# Antibody Fv design against the Nocardia toluene efflux pump ttgABC operon repressor

Target sequence: MSENPPSTPRRDDSGTGPVGRAAVVAAVTEAAADLFAERGPAATSIRDIAERAGVNHGLVFRHLGAKDKLVGAVLSYLGEQSGALAAAGQLTATDPRLRRHLTVLARCILDGYPVGELQEQFPVVAMLIENLRPQMDSDRAAGLAVAHLAAFAMGWQLLEPFLRSAAGLRELTDAELRASIEAQAARMLRPDPTLP

Starting Fv, with its heavy chain (HC) and light chain (LC) each numbered sequentially: VH: EVQLLESGGRLVQPGGSLTLSCAASGFALSKVDMSWLRQAPGKGLEWVSGINPVLNIKYYAASVKGRFTISRDNSKNTLYLQMNSLTADDTAVYYCAKEVVSKEKQYSFDYWGQGTLVTVSS VL: DIQMTQSPSTLSASVGDRVNITCRASQSIRDRLAWYQQKPGKAPKFLMYKATNLQTGVPSRFSGSGSGTEFTLTISSLQPDDFATYYCQHTYDLHPTFGQGTKVEIK

Predicted complex (target, then binder):
Amino acid sequence: MSENPPSTPRRDDSGTGPVGRAAVVAAVTEAAADLFAERGPAATSIRDIAERAGVNHGLVFRHLGAKDKLVGAVLSYLGEQSGALAAAGQLTATDPRLRRHLTVLARCILDGYPVGELQEQFPVVAMLIENLRPQMDSDRAAGLAVAHLAAFAMGWQLLEPFLRSAAGLRELTDAELRASIEAQAARMLRPDPTLP
Amino acid sequence: EVQLLESGGRLVQPGGSLTLSCAASGFALSKVDMSWLRQAPGKGLEWVSGINPVLNIKYYAASVKGRFTISRDNSKNTLYLQMNSLTADDTAVYYCAKEVVSKEKQYSFDYWGQGTLVTVSS
Amino acid sequence: DIQMTQSPSTLSASVGDRVNITCRASQSIRDRLAWYQQKPGKAPKFLMYKATNLQTGVPSRFSGSGSGTEFTLTISSLQPDDFATYYCQHTYDLHPTFGQGTKVEIK
């Protein structure tokens, strides 16, 4: 006997209501985000997600479509979560929710998903570009600055154990490393006026 | 109209702690780098701490690092400075200041509050 | 950090005088210098940027010159409103530092 799901979405009697759909979509998206962070989309089945979310696996396909669309939905959800935190002034460079977002993004890329095509909105990137643009000569220059920052953040997120070992940094405390990473991110967000 | 109002300055014993607040109006803290600066009695200006608007990246002068913490609450449009392990050298008028978001005026502070006095004395 | 040094520390002058205040940086900061005016009991007022440019609302009797390591703020004809302390600040990198100030006093 399987465990009862937390709740079953209600169906609109007219056959078009979103109320039950919204609850199913939210539960599935959150479960998929966790599983994608743990093992990647290639190693995660629709059944795995349905079990984690406590919903019928047929409902996953019906509401969210094939796995490509599900990957896009998860990335959009995580992007909106990070954007909302940034807008509220609650997002930090080391926030666990940002860490999950970047981990999911990385695993989707490594599993061969075209994440740039599957996700159409990038709220945190857009906010960073908006902040930097007045200090830059062009949209391209602002875009490059944010791309460099994103690559830097992703690199530390994915490669920290390797980088500590390879660069002789095993004895740095987490606080010392975090401080160094944040100092460099600050330089990237405030372009050196001596460079074009 | 841009306005900044500091509060919370008072007399504190050495080793004590204090939190300063800076209420901002006329602009969103979410859009600009903000800083705390200070001026000891009869002395010049010293930059203390700054914070990035999107990722809340925080940076500090060497003289306060590890003792002071800058933070912000965008929903209240308010900047904070938590000061711990205070010494007589921390006695100053503390200003919050808005950084100009402009290529030509980078790293300049176009609006300042009136300041709040912190006195560290036995 | 870049050290900013101002001279003189105090300057006595009369209304109508031409006043020069010097600021030196410990390394080249190109044209990345700001000036501030501060009156007793008040916050600093942003006066000039990029060594030579006036902030909006600043009278044209103020001017700036210099680049590299040597900078000058000039008041061409001192007015009663100009008795204050003036600070330079480099705007060259992420760690702003200020000169120690030049107090302009009535003679």
């Amino acid at each position: 006997m399987s465990e009862n799901p937390p709740s079953t979405p209600r169906r609109d009697d007219s056959g078009t209501g979103p109320v039950g759909r919204a609850a199913v979509v939210a539960a599935v998206t959150e479960a998929a985000a966790d599983l994608f962070a743990e093992r990647g989309p290639a190693a995660t089945s629709i059944r795995d997600i349905a079990e984690r979310a406590g919903v019928n696996h047929g409902l996953v396909f019906r509401h969210l479509g094939a796995k490509d669309k599900l990957v896009g939905a998860v990335l959009s959800y995580l992007g909106e979560q990070s954007g909302a935190l940034a807008a509220a002034g609650q997002l930090t460079a080391t926030d666990p929710r940002l860490r999950r977002h970047l981990t999911v993004l990385a695993r989707c890329i490594l599993d061969g998903y075209p994440v740039g095509e599957l996700q159409e909105q990038f709220p945190v990137v857009a906010m960073l570009i908006e902040n930097l643009r007045p200090q830059m000569d062009s949209d391209r220059a602002a875009g490059l600055a944010v791309a460099h920052l994103a690559a830097f953040a992703m690199g530390w997120q994915l490669l920290e154990p390797f980088l500590r070992s390879a660069a002789g940094l095993r004895e740095l405390t987490d606080a010392e490393l975090r401080a160094s990473i944040e100092a460099q991110a600050a330089r990237m967000l405030r372009p050196d006026p001596t460079l074009p | 109209e841009v306005q900044l109002l500091e509060s919370g300055g008072r007399l504190v014993q050495p080793g004590g702690s204090l939190t300063l607040s800076c209420a901002a109006s006329g602009f969103a803290l979410s859009k600009v780098d903000m800083s705390w600066l200070r001026q000891a009695p009869g002395k010049g200006l010293e930059w203390v701490s700054g914070i990035n608007p999107v990722l809340n990246i925080k940076y500090y002068a060497a003289s306060v690092k590890g003792r002071f913490t800058i933070s912000r609450d965008n929903s209240k449009n308010t900047l904070y400075l938590q000061m711990n392990s205070l010494t007589a050298d921390d006695t100053a008028v503390y200003y919050c200041a808005k950084e100009v978001v402009s290529k030509e005026k980078q790293y300049s502070f176009d609006y300042w509050g009136q300041g709040t006095l912190v006195t560290v004395s036995s | 950090d870049i050290q900013m040094t101002q001279s003189p520390s105090t300057l006595s002058a009369s209304v109508g005088d031409r006043v020069n205040i010097t600021c030196r940086a410990s390394q080249s900061i190109r044209d990345r210098l700001a000036w501030y005016q501060q009156k007793p009991g008040k916050a600093p007022k942003f006066l000039m940027y990029k060594a030579t440019n006036l902030q909006t609302g600043v009278p044209s009797r103020f001017s700036g010159s210099g680049s590299g390591t040597e900078f000058t703020l000039t008041i061409s004809s001192l007015q009663p409103d100009d008795f204050a302390t003036y600070y330079c600040q480099h705007t060259y990198d992420l760690h702003p530092t200020f000169g120690q100030g030049t107090k302009v006093e009535i003679k």

All structures and changes in binding described here were computed, not measured.

## Trial 1: HC Ile57Pro

HC Ile57, in CDR-H2, packed against Glu182, Ala185 and Ala186 on a target helix. The Ile57Pro variant was predicted to bind less avidly than the starting design, which remained the current lead.

No reliable binding mode emerged for it. Proline folds back onto its own backbone, so it probably could not cover the small alanine side chains as a longer aliphatic residue can, and it may also have distorted the loop.

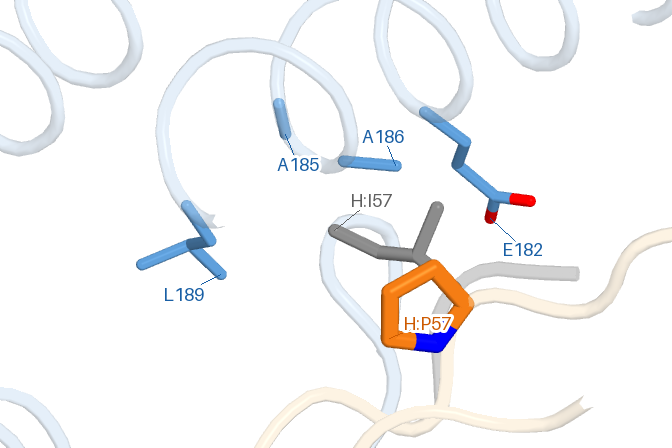
Close-up of HC Ile57Pro, with the old side chain in gray, the new one in orange and target Glu182, Ala185, Ala186 and Leu189 in blue. Each close-up shows one of several predicted models, with close polar atoms joined by dashes; the discussion ignores those that don't recur across predictions.

## Trial 2: HC Gln106Ile

HC Gln106, in CDR-H3, formed a hydrogen bond with target Gln135. Under Gln106Ile, the modelled interaction with the target was essentially unaffected, and the mutation was not kept.

Isoleucine gave up the hydrogen bond and rested against target Pro191 instead. The new nonpolar contact may have offset the polar one, or neither may have contributed much.

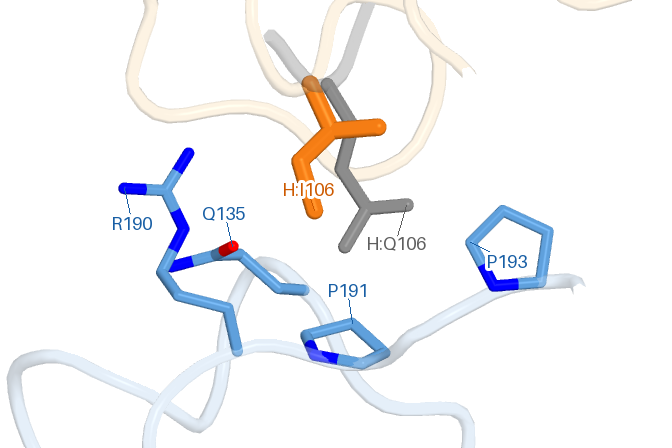
HC Gln106Ile with target Gln135, Arg190, Pro191 and Pro193.

## Trial 3: HC Ser102Trp

HC Ser102, also in CDR-H3, only grazed target Pro134 and Gln135. Judged against the current lead, Ser102Trp conferred diminished predicted binding and was dropped.

The complex could not be modelled with confidence. Aromatic rings often stack well on proline, but the indole may have been too large for this spot, or the loop may have depended on a small, polar residue.

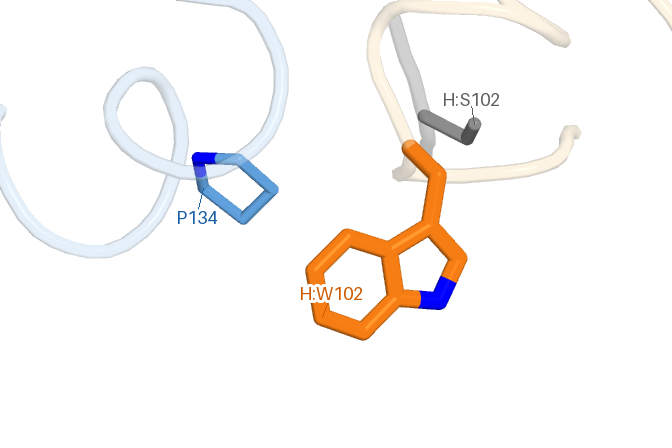
HC Ser102Trp beside target Pro134.

## Trial 4: LC Leu94Asp

LC Leu94, in CDR-L3, lay against target Arg187 and Arg190. When Leu94Asp was modelled, it appeared to impair binding, so the current lead stood.

The prediction did not settle on a bound arrangement. An acid beside two arginines might look complementary, but arginine also offers a long hydrocarbon stem, and leucine was probably using that surface. Target Arg190 also had acidic partners already, HC Asp33 and Glu99.

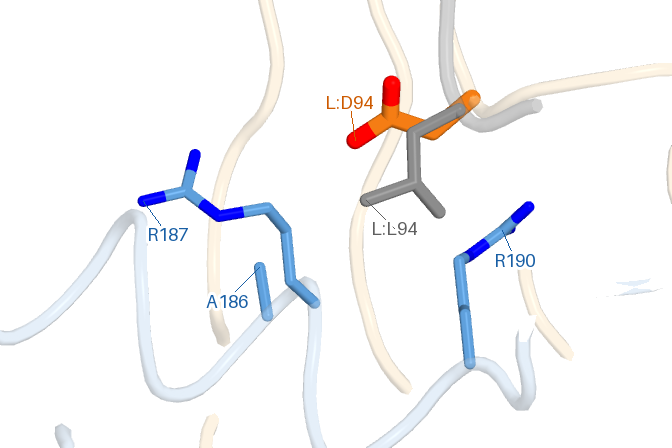
LC Leu94Asp with target Ala186, Arg187 and Arg190.

## Trial 5: HC Val54Trp

HC Val54, in CDR-H2, contacted Met127 and Leu128, a hydrophobic patch on a target helix. The Val54Trp variant was expected to bind less avidly than the current lead and was discarded.

Its placement on the target was uncertain. Tryptophan is hydrophobic too, but its broad, rigid rings probably needed more room than the patch offered.

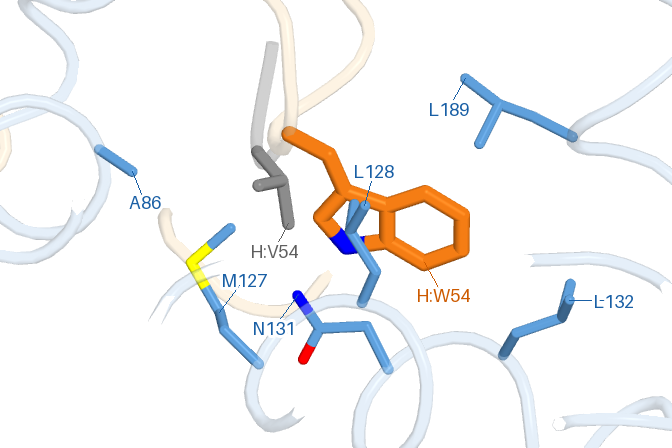
HC Val54Trp among target Ala86, Met127, Leu128, Asn131, Leu132 and Leu189.

## Trial 6: LC Arg32Pro

LC Arg32, in CDR-L1, leaned on Pro193 in the target's C-terminal tail. With Arg32Pro, the computed interaction stayed about the same, and the current lead was retained.

The new proline touched both Pro193 and Thr194 of the target. This suggested that the position needed neither a positive charge nor a long side chain, and that touching more of the tail did not necessarily help.

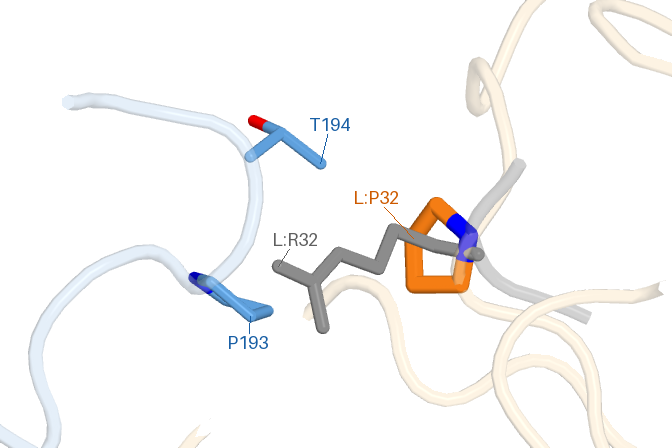
LC Arg32Pro next to target Pro193 and Thr194.

## Trial 7: HC Val54Ala

This mutation shortened HC Val54, the residue seated on target Met127 and Leu128. Relative to the current lead, Val54Ala reduced predicted binding and was not carried forward.

No dependable structure of the complex resulted. A single methyl group probably left the hydrophobic patch underfilled. Together with the tryptophan result, this pointed to a site with limits on size in both directions.

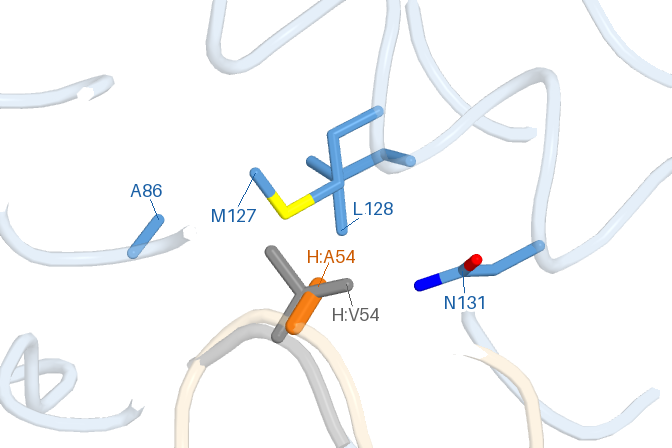
HC Val54Ala with target Ala86, Met127, Leu128 and Asn131.

## Trial 8: LC Leu94Lys

Lysine replaced LC Leu94, which packed along target Arg187 and Arg190. In the model, Leu94Lys appeared to weaken binding, and the leucine stayed.

The variant had no well-defined position on the target. Repulsion from the arginines was plausible, but since aspartate had also fared worse, the simpler inference was that either charge was a poor substitute for leucine's nonpolar fit.

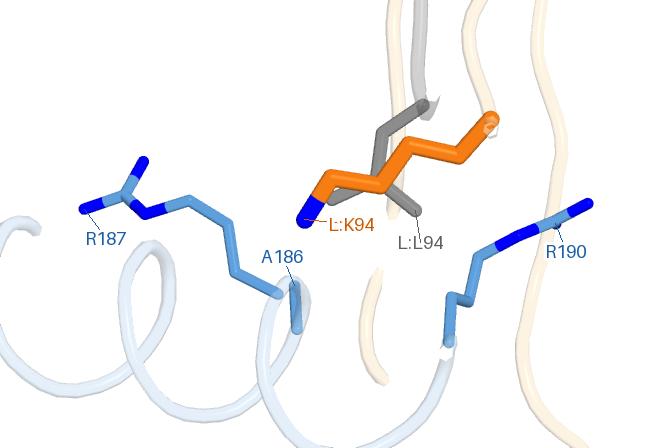
LC Leu94Lys with target Ala186, Arg187 and Arg190.

## Trial 9: HC Ser102Phe

Phenylalanine replaced HC Ser102, which had only marginal contact with target Pro134 and Gln135. The Ser102Phe variant was predicted to bind less avidly than the current lead and was set aside.

As with tryptophan, the bound structure was unresolved. A lightly contacting serine was apparently no sign of room for an aromatic ring, although crowding could not be distinguished from a change in loop shape.

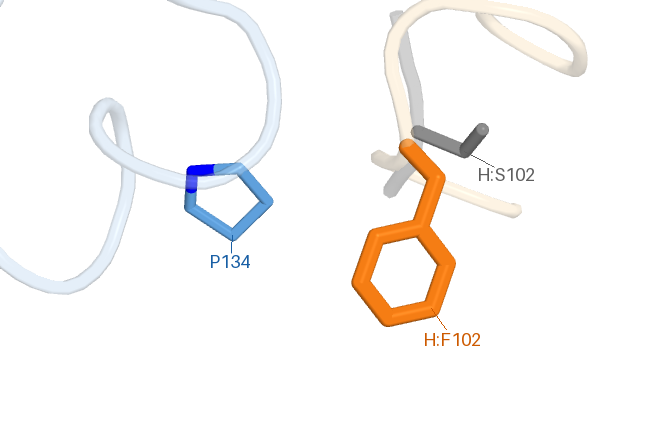
HC Ser102Phe beside target Pro134.

## Trial 10: HC Val54Ile

This trial added one carbon to HC Val54, on the patch formed by target Met127 and Leu128. Under Val54Ile, interaction with the target was predicted to be favoured, and the variant became the current lead.

Isoleucine contacted the same two residues. It kept valine's beta branch and probably filled the space more completely. A preference for a medium-sized aliphatic side chain would also explain why alanine and tryptophan both fared worse.

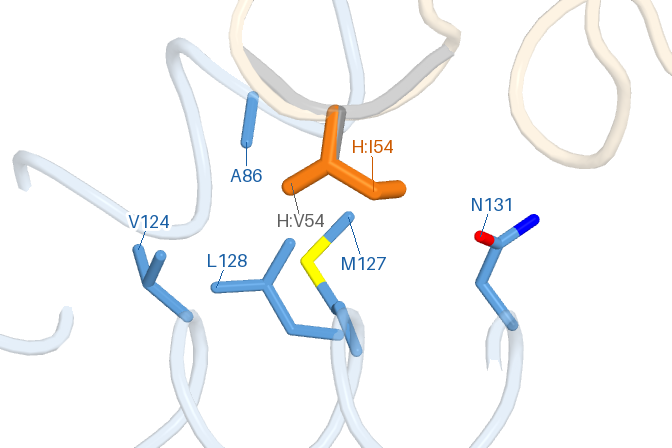
HC Val54Ile among target Ala86, Val124, Met127, Leu128 and Asn131.

## Trial 11: HC Pro53Gln

HC Pro53, in CDR-H2, just brushed target Ala86 and Asn131. Judged against the current lead, Pro53Gln conferred greatly diminished predicted binding and was rejected.

The model gave no trustworthy complex, and proline's sparse contacts did not explain so large a loss. Its rigid ring may have held the loop in a shape that presented HC Ile54 and Leu55 to the target.

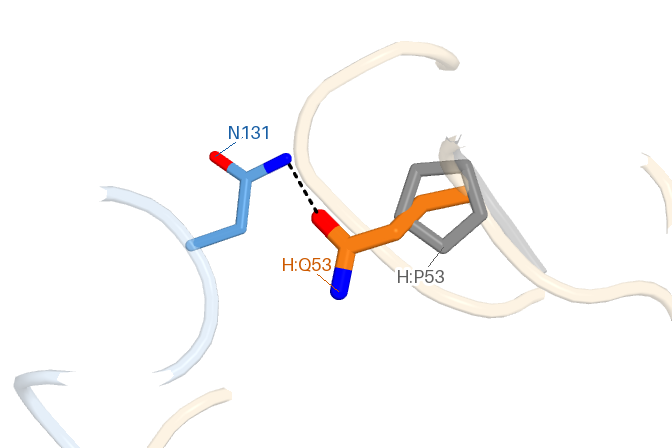
HC Pro53Gln near target Asn131.

## Trial 12: HC Ile57Leu

HC Ile57, lying on target Glu182, Ala185 and Ala186, was exchanged for its isomer. Once modelled, Ile57Leu appeared to enhance binding, and it joined Val54Ile in the current lead.

Leucine covered the same three residues, but contacts shifted elsewhere. HC Ile54 reached target Asn131, and the HC Lys58 backbone formed a hydrogen bond with target Glu182. HC Gln106 traded its hydrogen bond to target Gln135 for packing on Pro191, while framework HC Asn74 lost its contacts with target Ala87 and Ala88. Branching farther from the backbone may have let the loop sit better on the helix, with a reach that proline lacked.

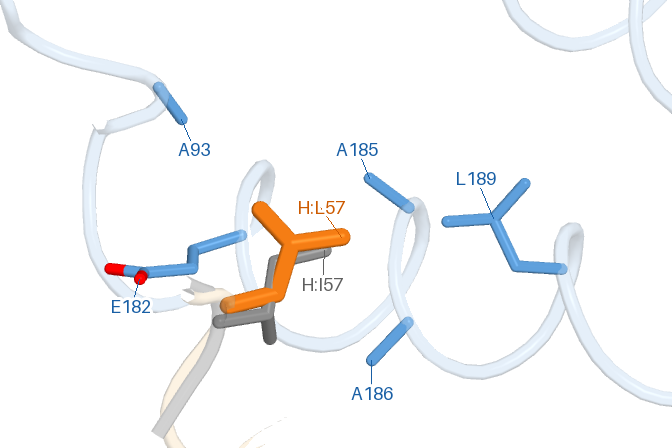
HC Ile57Leu with target Ala93, Glu182, Ala185, Ala186 and Leu189.

## Trial 13: HC Glu99Ile

HC Glu99, in CDR-H3, formed a salt bridge with target Arg190. The Glu99Ile variant was predicted to bind far less avidly than the current lead, so glutamate was kept.

Isoleucine made no persistent contact with the target. The HC Lys58 hydrogen bond also disappeared, as did packing by HC Gln106 and LC Arg32. HC Asn74 regained target Ala88 and HC Lys103 formed a backbone hydrogen bond with target Pro134, but these did not compensate. The salt bridge probably anchored the interface, and HC Asp33 alone seemed insufficient to balance the arginine.

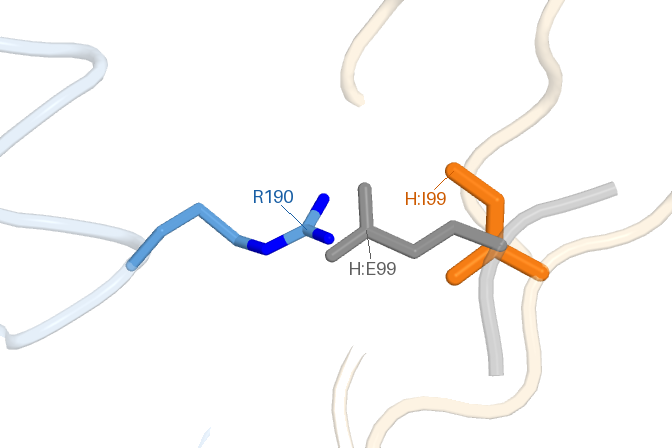
HC Glu99Ile beside target Arg190.

## Trial 14: LC Leu94Tyr

In the current lead, LC Leu94 touched target Ala186 as well as Arg187 and Arg190. Under Leu94Tyr, the computed interaction was strongly disfavoured, and the mutation was abandoned.

The Fv could not be placed convincingly. Tyrosine can stack against arginine, but its ring may have been too bulky here. With acidic, basic and aromatic replacements all faring worse, the site appeared to need both leucine's size and its nonpolar character.

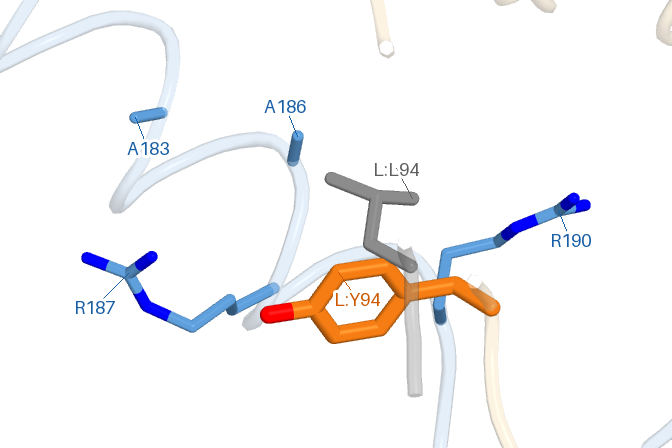
LC Leu94Tyr with target Ala183, Ala186, Arg187 and Arg190.

## Trial 15: HC Leu55Ala

HC Leu55, in CDR-H2, nestled against target Leu91 and Leu128. Compared with the current lead, Leu55Ala sharply reduced predicted binding and was not adopted.

Modelling yielded no clear binding mode. Leucine had linked a target loop and a target helix through hydrophobic packing, and trimming it to a methyl group probably left a cavity between them.

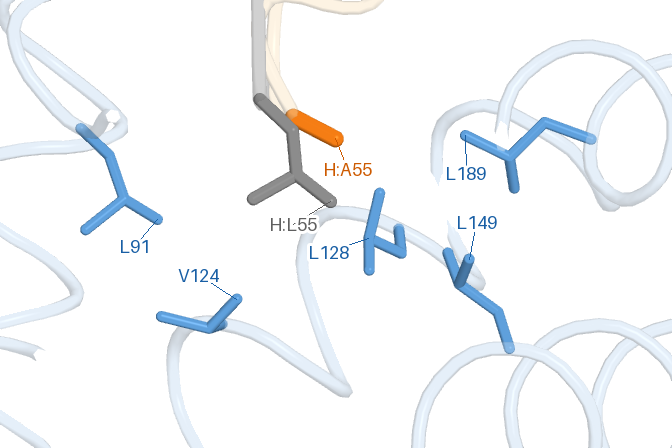
HC Leu55Ala among target Leu91, Val124, Leu128, Leu149 and Leu189.

## Trial 16: HC Val101Arg

HC Val101, in CDR-H3, packed against target Pro134. In the model, Val101Arg appeared to enhance binding, and the variant became the current lead.

Arginine formed hydrogen bonds with both the backbone and the side chain of target Asn131. Farther away, LC Arg30 gained a hydrogen bond to the backbone of target Leu195, and LC Asp93 gained a salt bridge with target Arg187. The long side chain probably helped by reaching polar groups that valine could not use, though the light chain contacts may have contributed.

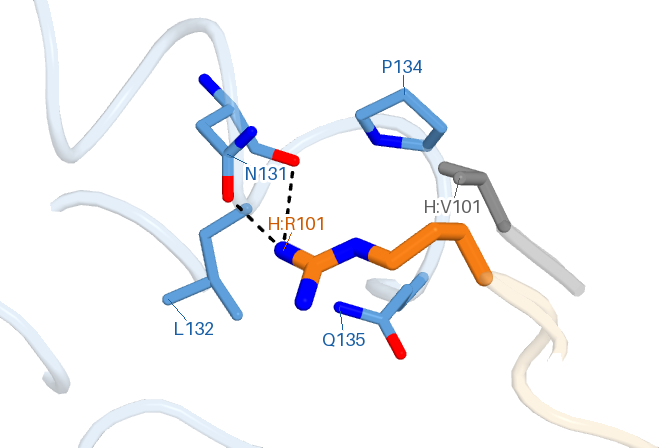
HC Val101Arg with target Asn131, Leu132, Pro134 and Gln135.

## Final design

The best design carried HC Val54Ile + Ile57Leu + Val101Arg, with the LC unchanged. It was predicted to bind far better than the starting Fv, and its interface was modelled with confidence.

Final sequence: VH: EVQLLESGGRLVQPGGSLTLSCAASGFALSKVDMSWLRQAPGKGLEWVSGINPILNLKYYAASVKGRFTISRDNSKNTLYLQMNSLTADDTAVYYCAKEVRSKEKQYSFDYWGQGTLVTVSS VL: DIQMTQSPSTLSASVGDRVNITCRASQSIRDRLAWYQQKPGKAPKFLMYKATNLQTGVPSRFSGSGSGTEFTLTISSLQPDDFATYYCQHTYDLHPTFGQGTKVEIK

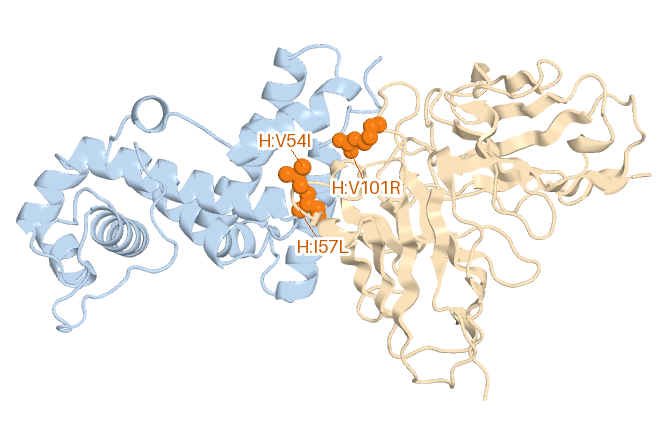
The whole final complex, with the target in pale blue, the Fv in pale orange and the side chains of HC Val54Ile + Ile57Leu + Val101Arg as orange spheres.

## What this target wants from a binder

The predictions favoured closely fitted aliphatic side chains in CDR-H2: HC Ile54 on target Met127 and Leu128, HC Leu55 on target Leu91 and Leu128, and HC Leu57 on target Glu182, Ala185 and Ala186. They also favoured keeping HC Pro53, probably for loop shape, and LC Leu94 against the helix bearing target Ala186 and Arg187.

The main polar requirement appeared to be an acid at HC 99 for target Arg190, which HC Asp33 and Tyr59 also engaged, although those two were never varied. At HC 101, the models preferred a long hydrogen bond donor able to reach target Asn131. HC 106 and LC 32 each tolerated a very different side chain without predicted gain.

The predictions argued against aromatics at HC 54, HC 102 and LC 94, alanine at HC 54 or 55, proline at HC 57, either charge at LC 94, and giving up HC Pro53 or the HC Glu99 salt bridge.